# Mutating a nanobody against a Sphingomonadales STAS domain

A single phenylalanine, flanked by valines and alanines on a helical face, is the most distinctive residue of this site on a STAS domain-containing protein from Sphingomonadales. The binder was a 123-residue nanobody, numbered sequentially rather than by an antibody scheme. All structures and binding outcomes here were computed, not measured.

Target: MADRLLVAPSTLTVRTVFTFANQILADIADSPSLELDLTECEELDLAALQVISAARSHAFDVGKTLTLSQPAQGALRSVLDRAGFTSDLSPADVDFWFHGEYPQ

Starting nanobody: QVQLVESGGGLVQAGGSLRLSCAASGFTFSVLHSGWYRQAPGKEREFVAAIQHKDGDTYYADSVKGRFTISRDNAKNTVYLQMNSLKPEDTAVYYCAVLVTSPNSRNGLMVYWGQGTQVTVSS

At the start, the binder's H33, Y37, A97 and L99 surrounded that phenylalanine, target F18. Binder A50 and Y59 met the target's V14, and F47 met R15. In CDR3, L109 lay against target A21, L25, A54 and A55, and V111 against A21. Each mutant was built on the baseline, meaning the best design so far.

## 1. Y59D+V98A+G108S

When Y59D+V98A+G108S was introduced, predicted binding stayed about the same, so the baseline was kept. D59 traded packing on target V14 for a salt bridge with R15, S108 hydrogen-bonded to target D61, and position 98 still only grazed F18. Binder Q52 gained a hydrogen bond to target Q50, while Y37 lost its bond to the R15 backbone. Gains and losses may have cancelled.

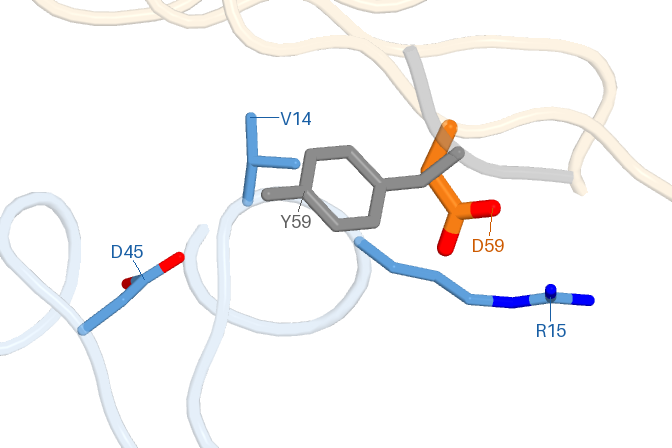
Y59D near target V14, R15 and D45, with the old side chain gray, the new one orange and target residues blue. Each close-up shows one of several predicted models, with close polar atoms joined by dashes; a bond that most other predictions lack is treated as absent in the text.

## 2. L32Y+Q52S+L109R

For L32Y+Q52S+L109R, predicted affinity went down, and the binder could not be placed reliably. L32 and Q52 had made only marginal contact. The likeliest culprit was R109, which put a charge where leucine had covered a nonpolar patch of the target.

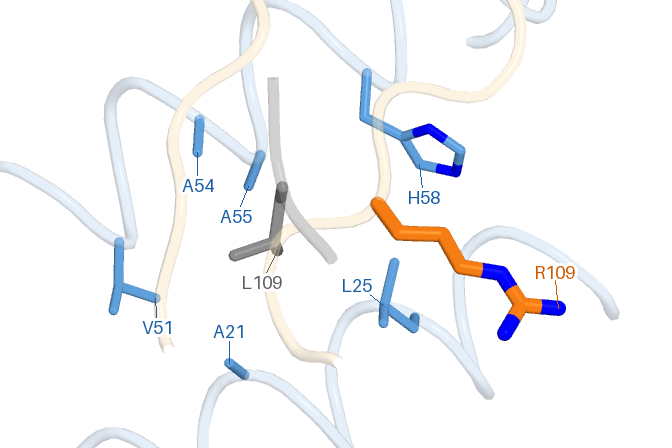
L109R beside target A21, L25, V51, A54, A55 and H58.

## 3. Q52D+T101S+R106Y

One would expect Q52D+T101S+R106Y to bind more weakly than the baseline, and its position on the target was uncertain. T101 had made no steady contact and R106 had only brushed target D61. Q52 had sat near target D45, so an aspartate there may have been repelled.

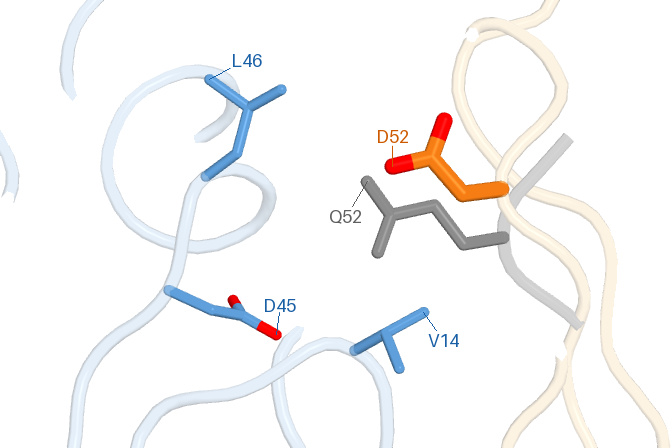
Q52D near target V14, D45 and L46.

## 4. Q52E+L99A+L109V

With Q52E+L99A+L109V in the binder, modelled binding weakened and no dependable complex emerged. Shortening both leucines presumably left target F18 and the patch around L25 less well covered. E52 also brought another acid toward target D45.

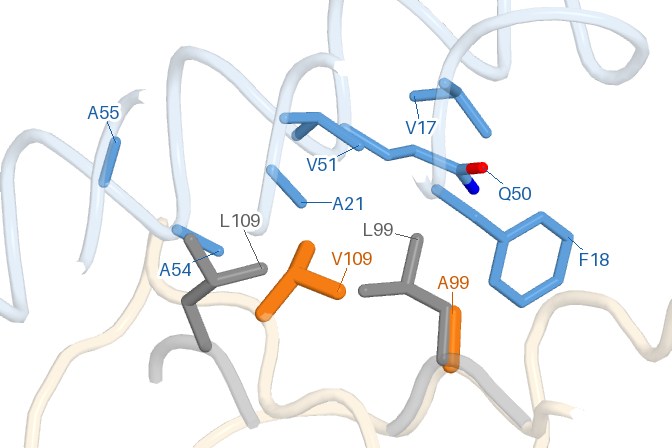
L109V and L99A laid onto the baseline pose, near target F18, A21, A54 and A55.

## 5. S34A+Y59W+N107L

The affinity prediction for S34A+Y59W+N107L pointed down, with no trustworthy placement. Of the original residues, only Y59 had packed firmly, against target V14. Tryptophan may have been too bulky there, but the contacts did not settle the cause.

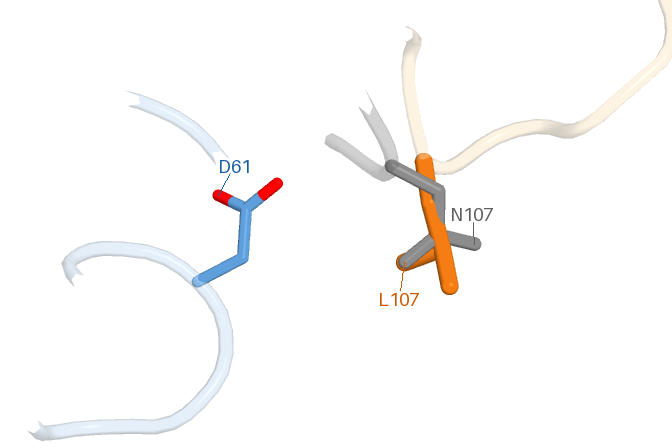
N107L laid onto the baseline pose, near target D61.

## 6. Y59L+L99P+L109Q

The Y59L+L99P+L109Q mutant was expected to bind less tightly, and its binding mode was unresolved. It altered contacts with target V14, F18 and the L25 patch at once. Proline could have distorted the base of CDR3, and glutamine is a polar substitute for a packing leucine.

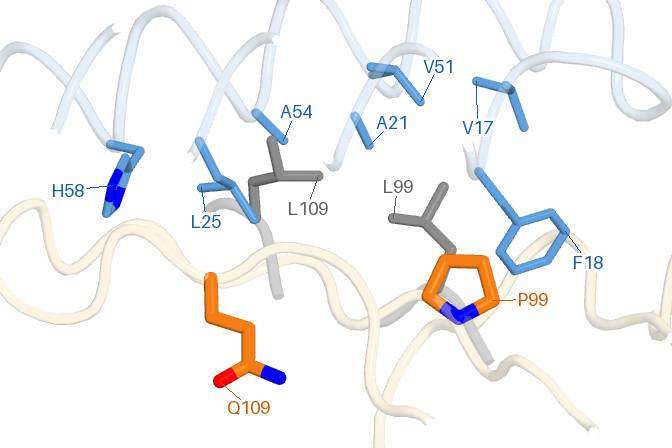
L109Q and L99P laid onto the baseline pose, near target F18, A21, L25 and A54.

## 7. S34K+R106W

Introducing S34K+R106W weakened predicted binding and left the docking in doubt. S34 had sat just within reach of target F18, probably a poor place for a long, charged lysine. W106 also removed a positive charge near target D61, though that contact had been faint.

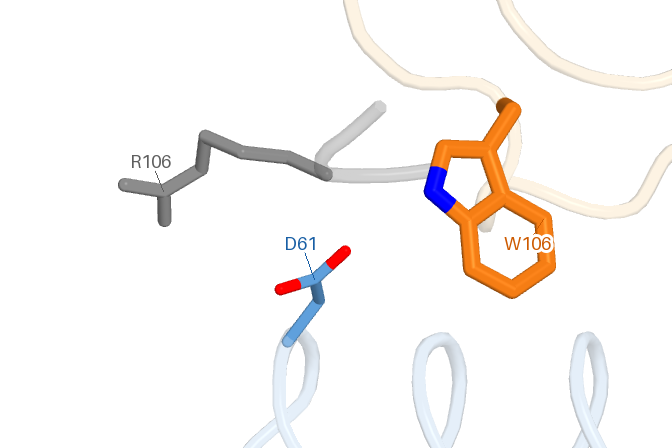
R106W laid onto the baseline pose, near target D61.

## 8. A50L+R106N+V111H

For A50L+R106N+V111H, computed affinity fell, again without a convincing complex. Binder A50 had rested against target V14, where leucine may not have fitted. H111 put a polar ring where valine had met target A21, and N106 replaced a peripheral arginine.

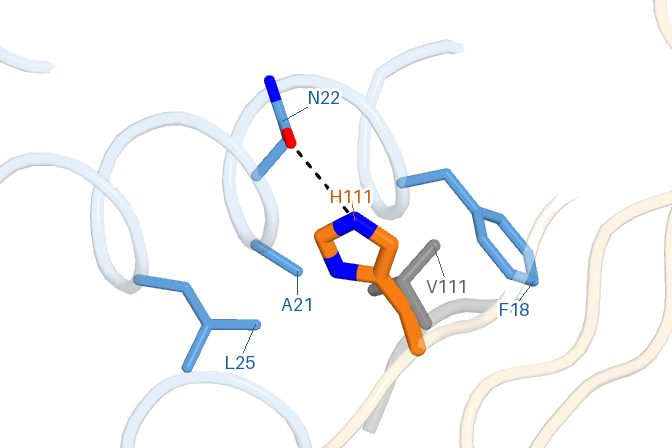
V111H beside target F18, A21, N22 and L25.

## 9. T101F+G108R+V111L

One would expect T101F+G108R+V111L to bind far more tightly, and it became the baseline. Where threonine had made no steady contact, F101 packed against target A54 and S57. Glycine 108 had hardly reached the target, but R108 lay along its S57, H58 and D61, with a backbone hydrogen bond to H58 and a salt bridge to D61. L111 reached target F18 and N22 instead of A21.

Elsewhere, binder L99 picked up A21, L109 gained a backbone hydrogen bond to H58, and H33 bonded to the target's A47 backbone. Broader coverage of the helices probably explained the gain, though no mutation was tested alone.

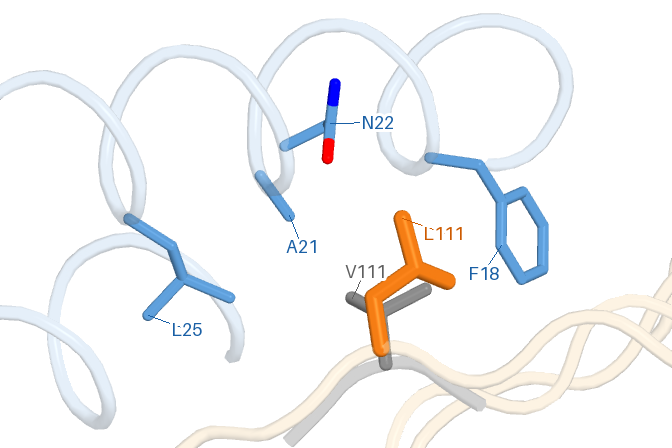
V111L beside target F18, A21, N22 and L25.

## 10. S34T+Y59F

When S34T+Y59F was introduced, predicted binding hardly moved, and the baseline stood. T34 skimmed target F18 as serine had, while F59 kept V14 but let go of R15. Binder N107 gained hydrogen bonds to target H58 and D61, R108 lost its salt bridge, and K65 came near the like-charged R15. The tyrosine hydroxyl appeared dispensable.

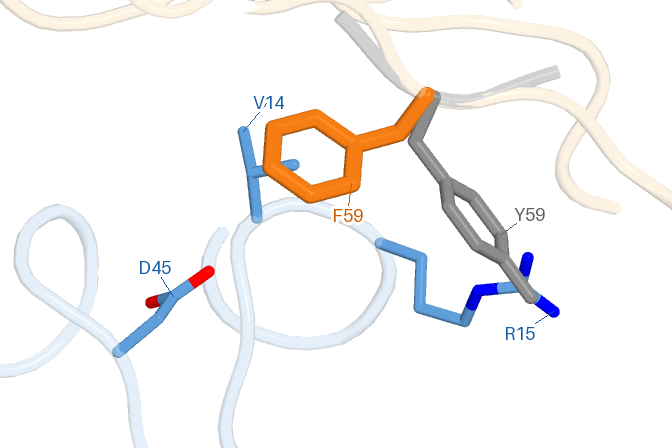
Y59F near target V14, R15 and D45.

## 11. H33A+R106G

For H33A+R106G, predicted affinity went up, and both mutations were carried forward. Histidine had touched target V14, V17, F18 and A47, hydrogen-bonding to the last, whereas alanine kept only F18. Position 106 stayed peripheral. Binder Q52 now packed against V14 and A47, and N107 hydrogen-bonded to target D61 as the R108 salt bridge disappeared. Trimming these side chains may have let their neighbours settle closer.

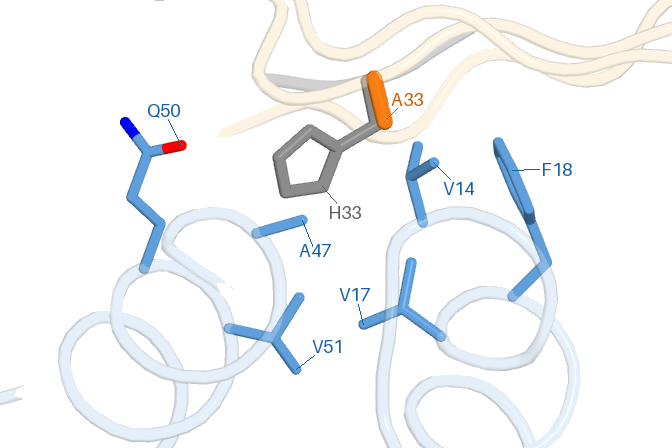
H33A among target V14, V17, F18 and A47.

## 12. Q52D+H53S+F101L

The expectation for Q52D+H53S+F101L was much weaker binding, with no reliable placement. H53 had lacked steady contacts, but Q52 had been nestled against target V14, L46 and A47, a poor setting for an acid with D45 nearby. L101 also gave up the ring that had covered target A54 and S57.

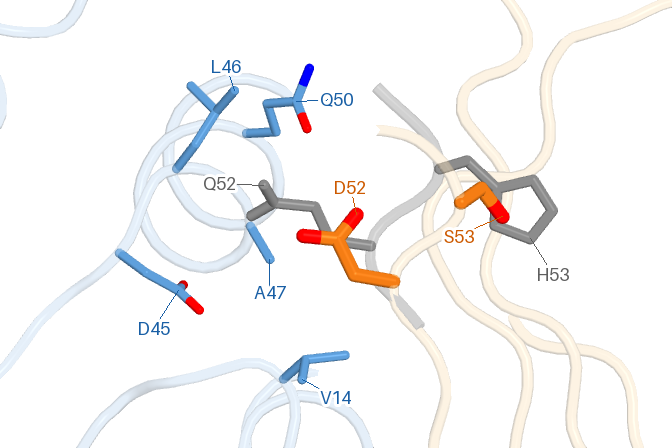
Q52D and H53S near target V14, D45, L46, A47 and Q50.

## 13. I51S+N107D+L109I

With I51S+N107D+L109I added, modelled binding dropped sharply and the complex became uncertain. N107 had hydrogen-bonded to target D61, so aspartate probably set two negative charges together. Isoleucine branches closer to the backbone than leucine and may have fitted the L25 patch badly. I51 had scarcely met the target, but serine could have loosened the nanobody's own core.

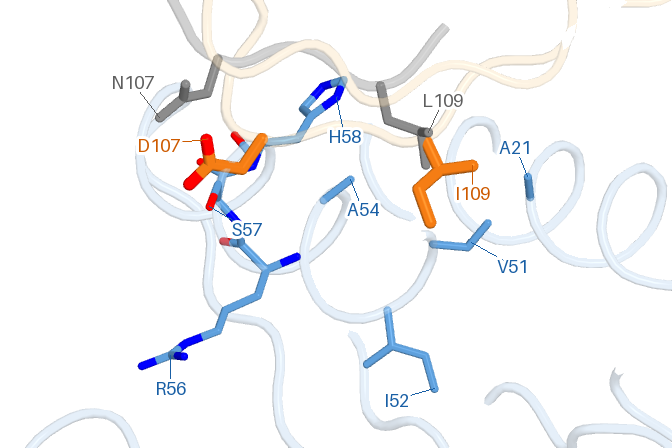
L109I and N107D laid onto the baseline pose, near target A21, A54, S57 and H58.

## 14. A33G+G35Q

The affinity prediction for A33G+G35Q was far down, and no credible docking was found. G33 removed the methyl group that had touched target F18, while Q35 added a long polar side chain close to the same ring. Either could have spoiled its seat.

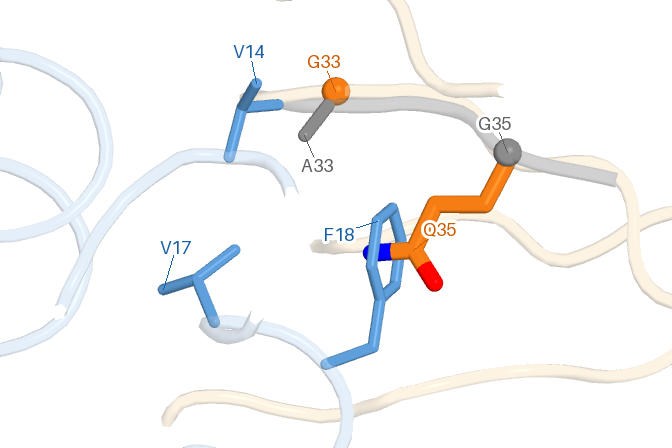
G35Q and A33G laid onto the baseline pose, near target V14, V17 and F18.

## 15. T28G+S30T+P103T

One would expect T28G+S30T+P103T to bind more tightly, so it became the baseline. None of these positions touched the target steadily before or after. Binder D55 gained packing against target L46, and Q52 lost V14. The contacts did not explain the improvement, although a change in loop shape was possible.

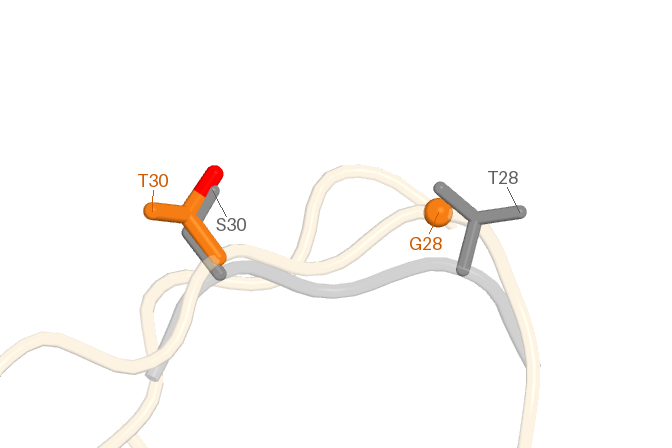
T28G and S30T, with no target residue close enough to draw.

## 16. A33T+D57E+L99I

When A33T+D57E+L99I was introduced, predicted binding stayed roughly level, and the baseline was retained. T33 added target V17 to its F18 contact, and I99 kept V17, F18 and A21 while adding V51. Binder position 57, previously just brushing V14, now put a glutamate near target D45. That repulsion may have offset the extra packing.

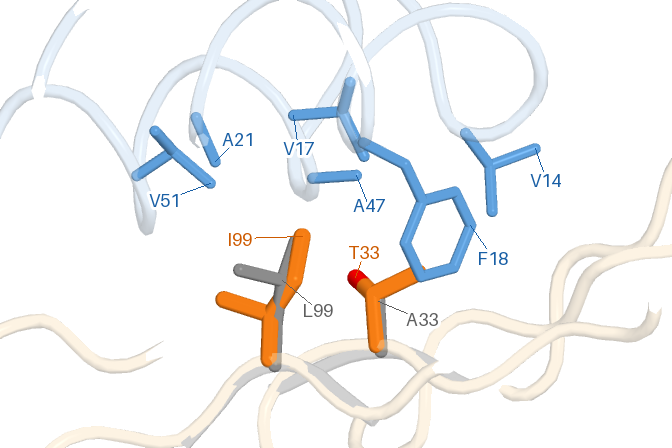
L99I and A33T near target V17, F18, A21 and V51.

## 17. N107L+R108F+L109F

For N107L+R108F+L109F, computed affinity fell steeply, leaving no dependable pose. This stretch had followed the target helix, with N107 on S57 and D61, R108 on H58, and L109 on A54, A55 and nearby L25. Greasy residues probably suited the polar rim poorly, and phenylalanine may have overfilled the leucine's spot.

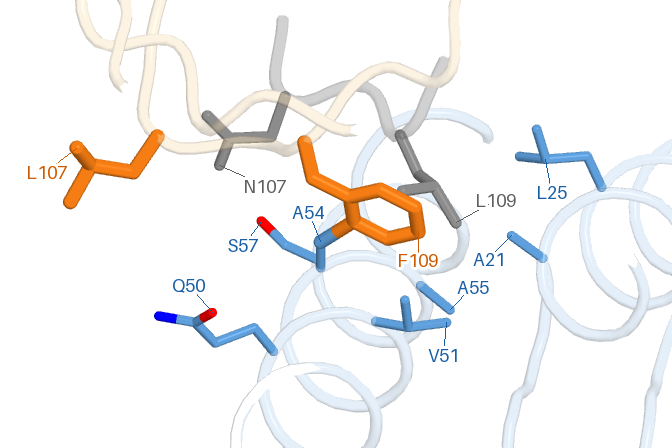
L109F and N107L near target A21, L25, A54, A55 and S57.

## 18. A33L+D55W+D57N

The A33L+D55W+D57N mutant was expected to bind far more weakly, despite some new contacts. L33 reached target A47 as well as F18, W55 reached Q50 as well as L46, and N57 made no steady contact. Binder K54 lost target L46, L99 lost V17, and R108 moved from H58 to V62. The added bulk may have nudged the binder out of its earlier fit.

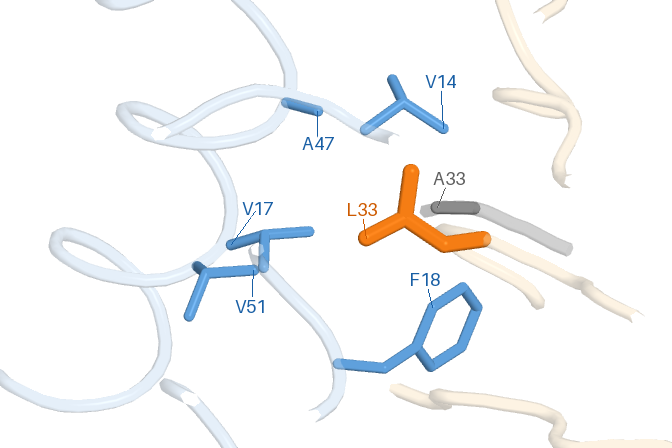
A33L among target V14, V17, F18, A47 and V51.

## The final design

The best design was mutant 15, which carried T28G+S30T+H33A+T101F+P103T+R106G+G108R+V111L. It had a confidently modelled interface and was predicted to bind far better than the start.

Final nanobody: QVQLVESGGGLVQAGGSLRLSCAASGFGFTVLASGWYRQAPGKEREFVAAIQHKDGDTYYADSVKGRFTISRDNAKNTVYLQMNSLKPEDTAVYYCAVLVFSTNSGNRLMLYWGQGTQVTVSS

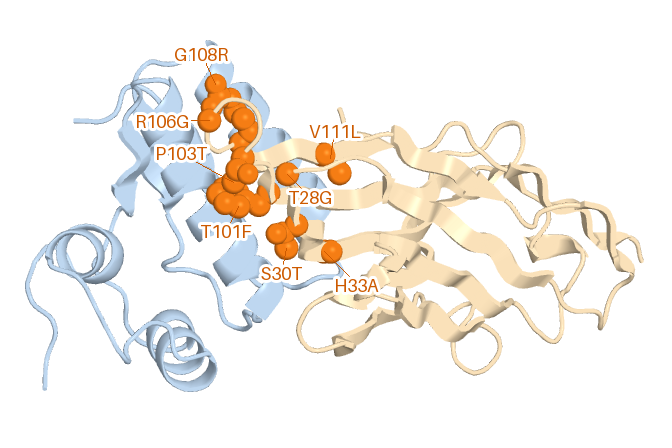
The whole final complex, with the target pale blue, the binder pale orange and side chains that differ from the start as orange spheres.

## What this target wants

The predictions favored a snug nonpolar seat for target F18, formed by binder A33, A97, L99 and L111. Threonine at 33 and isoleucine at 99 were tolerated together. Along the helix running through target A54 to D61, the favored set was an aromatic F101, a neutral polar N107, R108 against H58, and L109 reaching across to L25. Every mutant that replaced L109 fared worse, though always with other mutations present.

On the other side, the predictions favored keeping binder A50 small against target V14, and Q52 neutral beside L46, A47 and Q50. Binder F47 and Y59 covered target R15, with some latitude at 59.

The things to avoid, all inferred from combined mutations, were acids facing target D45 or D61, long polar side chains crowding F18, and extra bulk at binder 33 and 55. Salt bridges were not a reliable guide: the one to R15 brought no net predicted gain, and the one to D61 was lost in a mutant that improved.